# Side-chain replacements in a minibinder against a replication initiation protein

The target is a replication initiation protein from Lactobacillales, possibly a single domain of it. Its binding site combines helices, strands and loops, with both nonpolar and charged side chains.

Target sequence: MKNKKAELAIKDLLARQDYLVVQGNDLAKSFGGLKSFEQRVLDYCFSYVRKDSKLDDEYEVSALEIIKHFNLNTSGDSYTRIAKAFKKLNENTALYLPIVENGVSGILMTQLFSRIKFLENGVVRFKFSEDAAPLVFDLKEHFYSFRLNELSRINGKYSLIMLKLWESHRRGREKYTTISADLESWQSWFLGKDSRMPAGQFFQKVITRSIEELEEKIACEFFVTTQKRGRKVVGYEIMITDTSI

Starting minibinder, 67 residues: MTRIERLTREGKEIIQEIKNSGKSKARKQGLAQVLALIFGSRLLAEEDEESIKAFKKLAAYFFKQVQ

Co-folded model of the target and the binder:
């Protein structure tokens, strides 16, 4: 009897998860579209999580960067809108996780964010909760379909190859990654074994175009140093900066 | 394919991979909650009735798949 009543209460609470998610979104609607904006701010926060992120990491972003990302005007109203979005995220992203402790089933009631700081100098800092961070990392790292969804926002085939090269050369949580190779290696990586282009054409159609798409769609910067012997291009050194850190 | 159709298909593919993973039921339910938050931001970038309806359907589908 006692265990059945508690079991029913836990089942009722878990069944309300879709209601809580939907109601949180509906509550934002009553504030003139804050639902849509807080959801976009949430997606922006998830973009800060990287393969080498740690459970206790605190992420930092300026409110001005958020304003620019969402094409808002630079005004006190925009800063207030961002602060309210973080307040709504803090209040409306509860998690209800089934647990077992010492053989007893139960529910952990927690939240997505453990802390959010909105500072007077325009800096925003946030942390995922101890219980939520593993879920976010797991989703981004271990589910091929989710990674494919993130990559599908990149359209160019050369852009996808460049992104994979970055990922394969990147060491953990490093902000900077440097890839240096001769021209033959670069062309082999992008064009395969049997296809080649003149160096100028390769640089413009492959290297430059891939960098342009990646810099447009991902928080990164590329710096290319052309390596020459006389007037002949013999290789490239590409330094890639993760600007989300 | 429309934006809503693409996002719906993508979300369904991801939740199916989660469902079919070796993860515990508790982990799958947590992942579905996070996925619903992410796809909410993507679908509700347009605030029309069609996008709101699509998100509600997709979120309900996510949670059903991991029950």
């Amino acid at each position: 009897m006692k265990n059945k009543k508690a079991e029913l209460a836990i089942k009722d609470l878990l069944a309300r998860q879709d209601y809580l998610v939907v109601q949180g979104n509906d509550l934002a609607k009553s504030f003139g579209g804050l639902k849509s904006f807080e959801q976009r701010v949430l997606d922006y926060c998830f973009s800060y999580v990287r393969k080498d992120s740690k459970l206790d990491d605190e992420y930092e972003v300026s409110a001005l960067e958020i304003i620019k990302h969402f094409n808002l005007n630079t005004s006190g109203d925009s800063y207030t809108r961002i602060a309210k979005a973080f307040k709504k995220l803090n209040e409306n992203t509860a998690l209800y996780l089934p647990i077992v402790e010492n053989g007893v089933s139960g529910i952990l009631m927690t939240q997505l964010f453990s802390r959010i700081k909105f500072l007077e100098n325009g800096v925003v800092r946030f942390k995922f909760s101890e219980d939520a961070a593993p879920l976010v990392f797991d989703l981004k790292e271990h589910f091929y379909s989710f990674r494919l969804n993130e990559l599908s926002r990149i359209n160019g085939k050369y852009s996808l190859i460049m992104l994979k090269l970055w990922e394969s050369h990147r060491r953990g949580r490093e902000k900077y990654t440097t890839i240096s190779a001769d021209l033959e290696s670069w062309q082999s990586w992008f064009l395969g074994k049997d296809s080649r282009m003149p160096a100028g054409q390769f640089f413009q159609k492959v290297i430059t175009r891939s960098i342009e798409e990646l810099e447009e769609k991902i928080a990164c910067e590329f710096f290319v140093t052309t390596q020459k012997r006389g007037r002949k291009v013999v290789g490239y050194e590409i330094m890639i900066t993760d600007t989300s850190i | 394919m429309t934006r809503i159709e693409r996002l719906t298909r993508e979300g369904k593919e991801i939740i199916q991979e989660i469902k079919n993973s070796g993860k515990s039921k508790a982990r799958k339910q947590g992942l579905a909650q996070v996925l619903a938050l992410i796809f909410g931001s993507r679908l509700l970038a347009e605030e029309d009735e069609e996008s709101i309806k699509a998100f509600k359907k997709l979120a309900a589908y996510f949670f059903k798949q991991v029950q």

All structures and binding outcomes here are computed, and none has been measured. Each variant is made from the best design so far, called the parent, and compared with it.

## I38M+A45G

Applied to this binder, I38M+A45G is predicted to be neutral for binding, so the parent stays. In binder helix 2, Ile38 rests on target Phe46 and Phe146, and methionine also reaches Leu139. Binder Ala45 grazes target Ser36 and Arg40, while glycine grazes only Ser36. Glycine's weak helix preference might offset the added packing, or neither change may matter much.

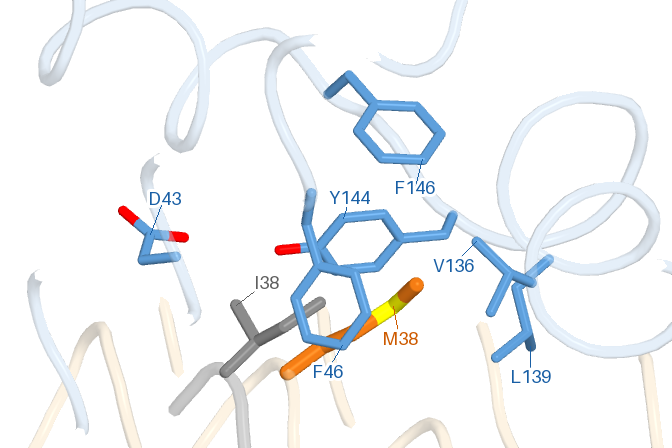
I38M near target Phe46, Leu139 and Phe146, with the old side chain gray, the new one orange and target residues blue. Each close-up shows one of several predicted models, with close polar atoms joined by dashes; a bond that most other predictions lack is treated as absent in the text.

## L37S

The binder with L37S is a weaker predicted hit than the parent and is dropped. Leu37, in helix 2, only brushes target Gln39, Leu42 and Leu112, yet the serine variant cannot be placed reliably. A small polar side chain probably gives up useful nonpolar coverage.

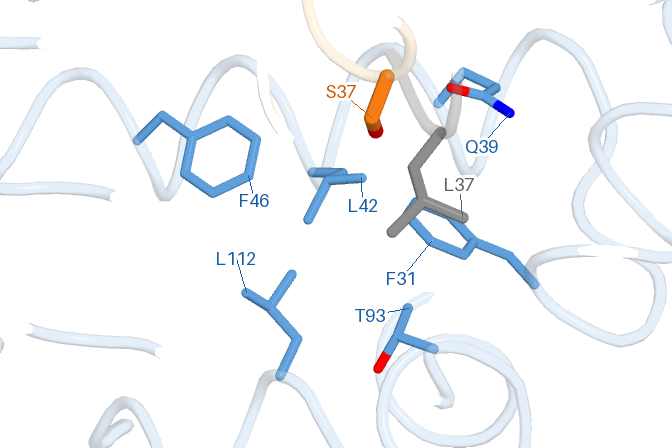
L37S with target Phe31, Gln39, Leu42 and Leu112.

## F39D+G40S

Computed against the parent, F39D+G40S is strongly negative for binding and is discarded. In helix 2, Phe39 has no consistent target partner, and Gly40 lightly meets target Gln39. The variant has no dependable pose. The new charge or the added bulk at 40 could be responsible.

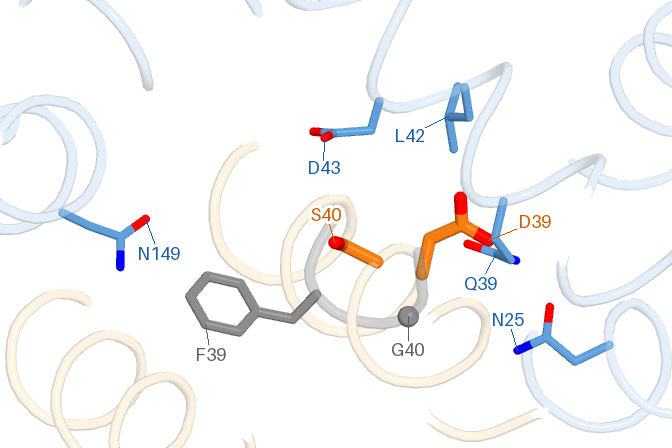
F39D+G40S laid onto the parent's pose, with target Gln39, Leu42, Asp43 and Asn149.

## F39N

The predicted binding call for F39N is no change, and the parent stays. Neither side chain steadily contacts the target. Elsewhere, binder Lys56 picks up target Gly24, while binder Leu35 loses target Leu139. The ring seems dispensable here, suggesting that the previous loss came from introducing aspartate, serine or both.

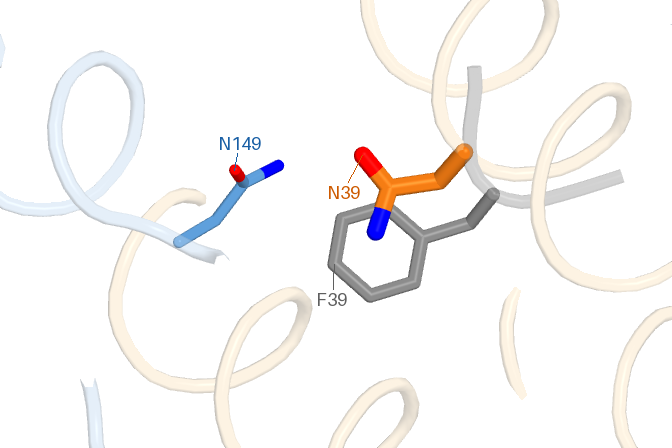
F39N with target Asn149.

## G30I+V34M

Carrying G30I+V34M, the modelled complex appears far less stable than the parent, so neither replacement is kept. Binder Gly30 skims target Leu97 and Leu135, and Val34, a helical turn later, sits against target Phe46, Leu135 and Leu139. No convincing pose emerges afterward, plausibly because two larger side chains overcrowd this face.

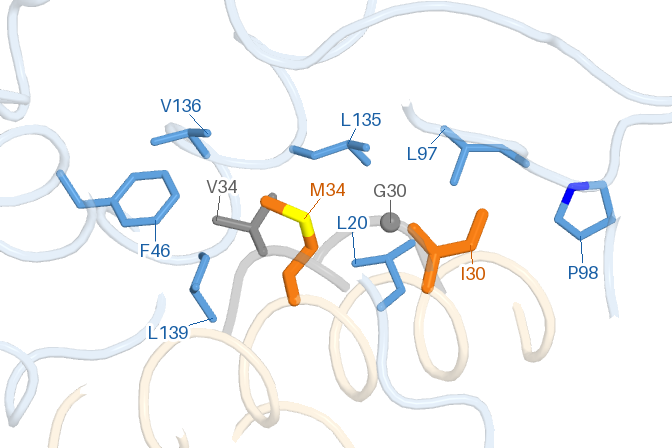
G30I+V34M among target Phe46, Leu97, Leu135 and Leu139.

## K23M+L37V+L44P+A45K

K23M+L37V+L44P+A45K is predicted to be detrimental to binding and is set aside. The parent's loop residue Lys23 forms a salt bridge with target Asp138, which methionine cannot make. In helix 2, Leu44 leans on target Gln39, while binder Leu37 and Ala45 make only glancing contacts. The variant's placement is uncertain. Lost charge pairing, a helix-breaking proline and a lysine near target Arg40 are all possible causes.

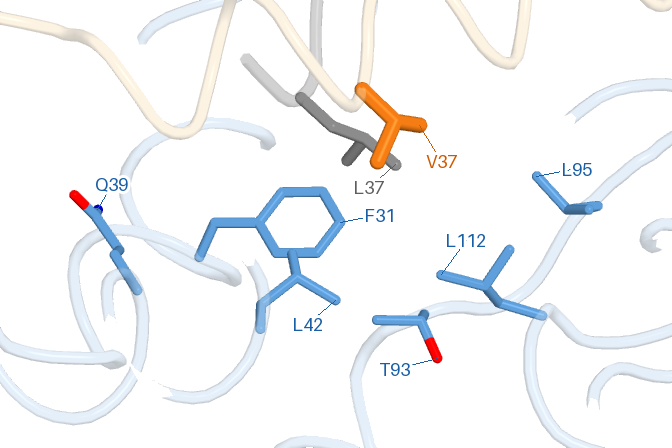
L37V with target Phe31, Gln39, Leu42 and Leu112.

## R27Y+G30A

The binder with R27Y+G30A is a much stronger predicted hit and becomes the parent. In helix 2, Tyr27 keeps arginine's packing against target Leu135 and exchanges the salt bridge to Asp138 for a hydrogen bond. Binder Ala30 settles onto that same leucine, which glycine hardly reached. Binder Val34 also gains target Val136, although binder Ser41 loses its packing and backbone hydrogen bond with target Gln39.

Alanine may fill a small gap and steady the helix where the earlier isoleucine was perhaps too large. Neither replacement is tested alone, so the credit belongs to the pair.

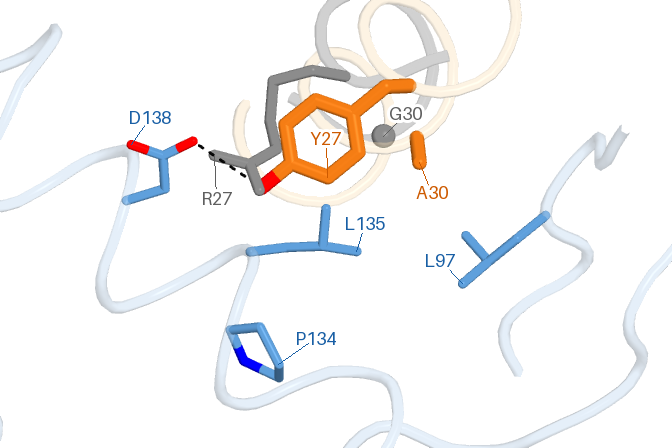
R27Y+G30A with target Leu97, Pro134, Leu135 and Asp138.

## L31A+Q33F+F39L+F63V

The computed outcome for L31A+Q33F+F39L+F63V is strongly negative for binding, and the parent stands. In that parent, Leu31 covers target Leu135 and Leu139, and binder Gln33 contacts target Leu95 and hydrogen bonds to the Tyr96 backbone. Binder Phe39 now meets target Tyr144, while Phe63 in helix 3 grazes target Val21.

The variant cannot be positioned with confidence. Alanine offers less nonpolar surface and phenylalanine cannot reproduce glutamine's side-chain hydrogen bonding, making 31 and 33 reasonable suspects.

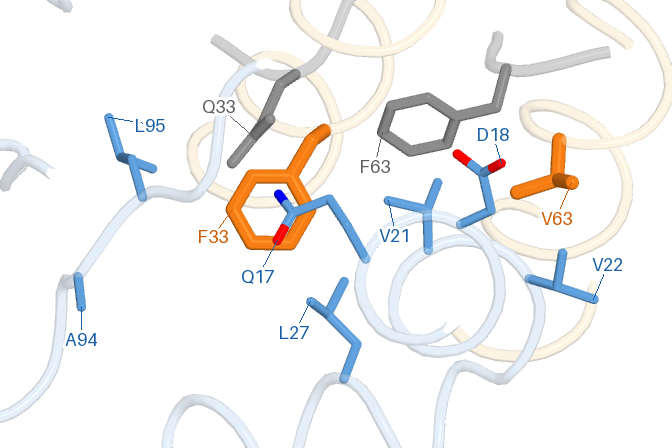
Q33F+F63V with target Gln17, Asp18, Val21 and Leu95.

## A36V

The predicted call for A36V is no change in binding, so it is not carried forward. Ala36 in helix 2 brushes target Phe31, whereas valine rests on target Val21. That contact may be offset by losses elsewhere: binder Arg6 leaves target Glu167, and binder Glu17 loses its salt bridge to target Arg173.

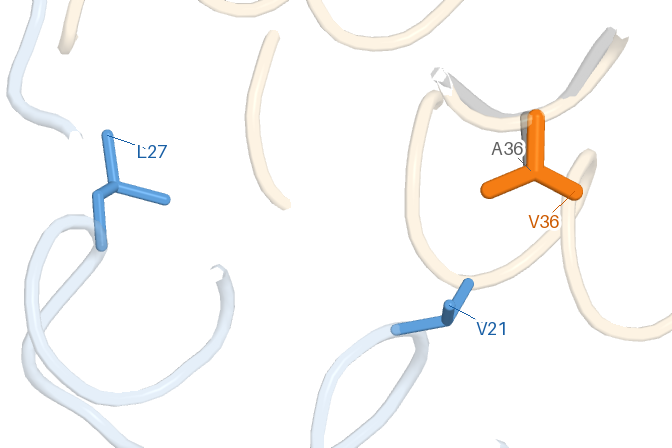
A36V with target Val21 and Leu27.

## Q29N+L35P+L37R+R42T

With Q29N+L35P+L37R+R42T, the modelled complex appears far less stable, and the variant is rejected. All four positions lie in helix 2. In the parent, Gln29 contacts target Pro98, Leu35 meets target Leu139, Leu37 lies against target Phe31 and Leu112, and Arg42 hydrogen bonds to target Tyr144. No reliable pose remains. A mid-helix proline and a charge facing a nonpolar patch are the likeliest problems.

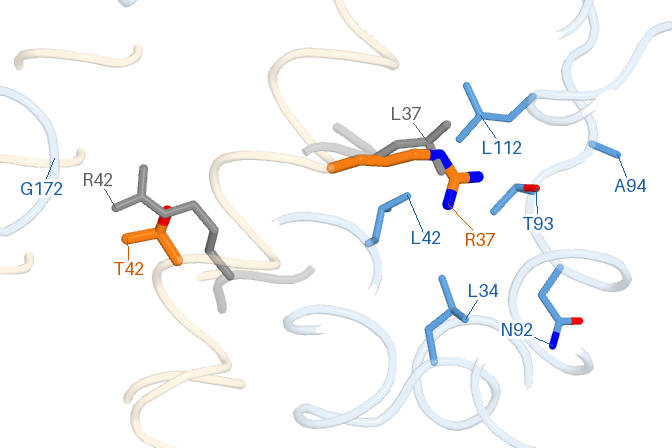
L37R+R42T with target Leu34, Leu42, Thr93 and Leu112.

## L31E+L35A

Applied to the parent, L31E+L35A is predicted to harm binding and is not kept. Binder Leu31 contacts target Leu135 and Leu139, whereas glutamate puts a negative charge beside target Asp138. Binder Ala35 still reaches target Leu139, as leucine does. Binder Glu46 gains a salt bridge to target Arg40, but binder Tyr27 and Arg6 lose their hydrogen bond to target Asp138 and packing on target Glu167, respectively. Charge repulsion is a plausible cause, though the smaller residue at 35 may contribute.

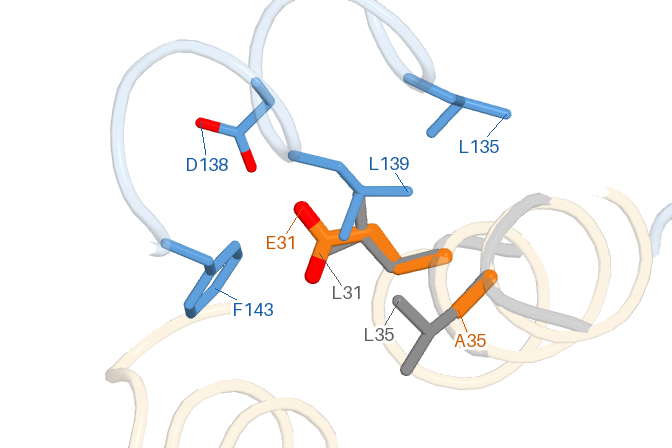
L31E+L35A with target Leu135, Asp138, Leu139 and Phe143.

## L37M+I38M+F39M+F55Y

The binder with L37M+I38M+F39M+F55Y is a stronger predicted hit and becomes the parent. Position 37 keeps target Phe31 and trades Leu112 for Thr93 and Leu95. Position 38 expands from target Phe46 to include Val136, Leu139, Lys140 and Phe146. Position 39 moves from target Tyr144 to Phe146, while position 55 in helix 3 stays on target Phe31. Binder Leu31 also gains target Asp138.

Flexible methionines may follow this largely nonpolar surface better than branched side chains. However, I38M was also in the neutral pair with A45G, so it cannot take the credit alone.

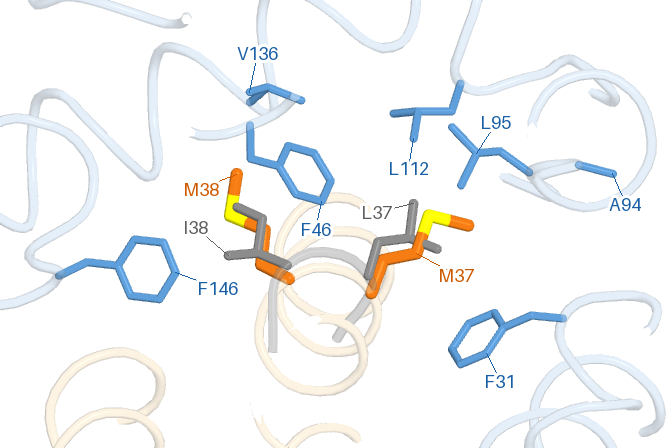
L37M+I38M with target Phe31, Phe46, Leu95, Val136 and Phe146.

## E47D

Computed against the parent, E47D is positive for binding and is carried forward. Glu47, in a binder loop, lies against target Ser36 and hydrogen bonds to its backbone. Aspartate keeps the packing but loses the bond. The shorter side chain may suit the loop, but the contacts do not explain the gain.

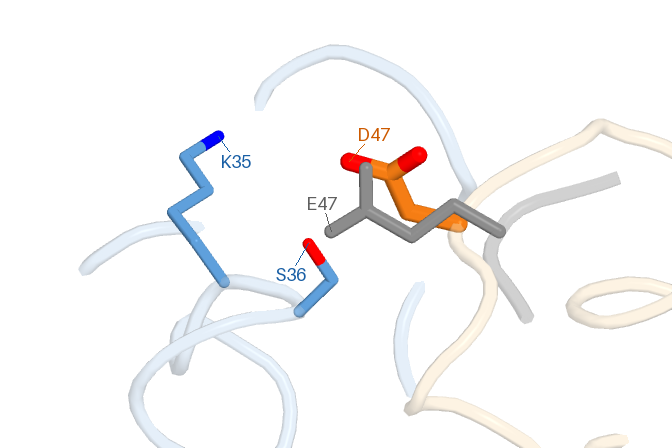
E47D with target Lys35 and Ser36.

## L35I

The predicted binding call for L35I is a large loss, so leucine stays. Both side chains contact target Leu139, and binder Leu31 loses its contact with target Asp138, a small change for so large an effect. Isoleucine branches next to the backbone, which may disturb how helix 2 sits.

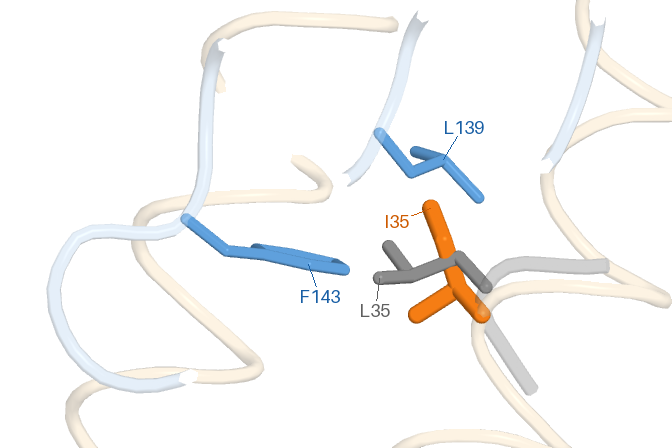
L35I with target Leu139 and Phe143.

## E17S+I52A

Carrying E17S+I52A, the modelled complex appears as stable as the parent, which is retained. Glu17 in helix 1 rests on target His142, which serine hardly reaches. Ile52 in helix 3 has no regular target partner, whereas alanine meets target Asn25 as the pose shifts.

Binder Glu10 and Glu13 gain target Phe146, but binder Arg9 approaches the like-charged target Arg153. Binder Val34 and Asp47 lose target Val136 and Ser36, respectively. These changes may roughly cancel.

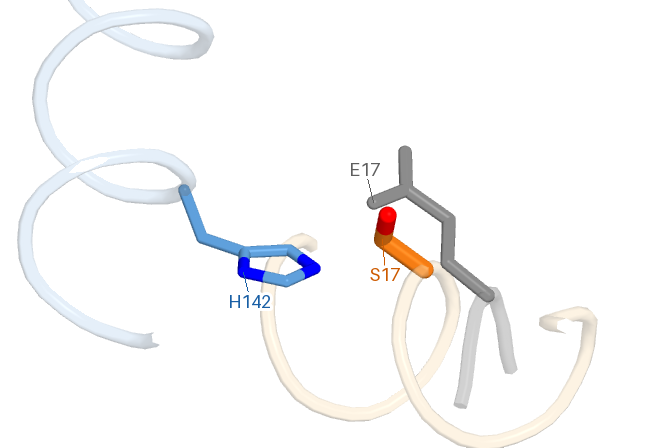
E17S with target His142.

## The best design and what this target wants

The best design carries R27Y+G30A+L37M+I38M+F39M+E47D+F55Y. It is predicted to bind far better than the start, with a confidently modelled interface.

Final sequence: MTRIERLTREGKEIIQEIKNSGKSKAYKQALAQVLAMMMGSRLLAEDDEESIKAYKKLAAYFFKQVQ

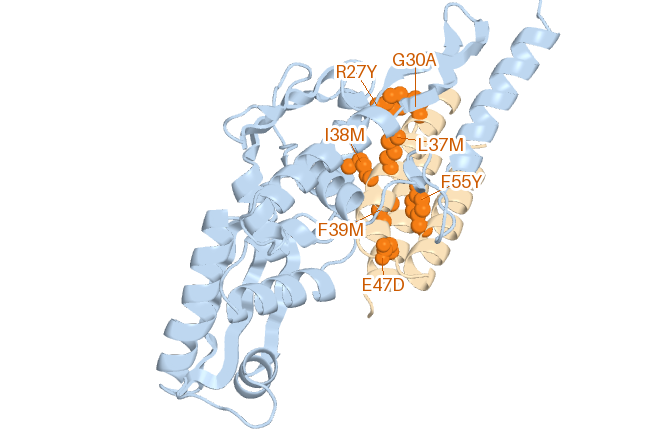
The whole final complex, with the target pale blue, the binder pale orange and side chains that differ from the start as orange spheres.

The predictions favor an interface carried by a largely nonpolar face of helix 2. Binder Tyr27, Ala30, Leu31, Val34 and Leu35 cover the target's Leu135, Val136 and Leu139 patch, with a small side chain at 30 and leucine specifically at 35. Flexible nonpolar residues at 37 and 38, favored as part of a group, reach target Phe31 and Phe46.

Polar partners surround this core. Binder Lys23 and Tyr27 engage target Asp138, binder Gln33 bonds to the target's Tyr96 backbone, and binder Arg6 and Glu46 pair with target Glu167 and Arg40. Aspartate is preferred to glutamate at 47, beside target Ser36.

The predictions argue most directly against isoleucine at binder position 35 and serine at 37. Combined replacements also suggest avoiding proline in helix 2, negative charge beside target Asp138, and enlarging binder positions 30 and 34 together.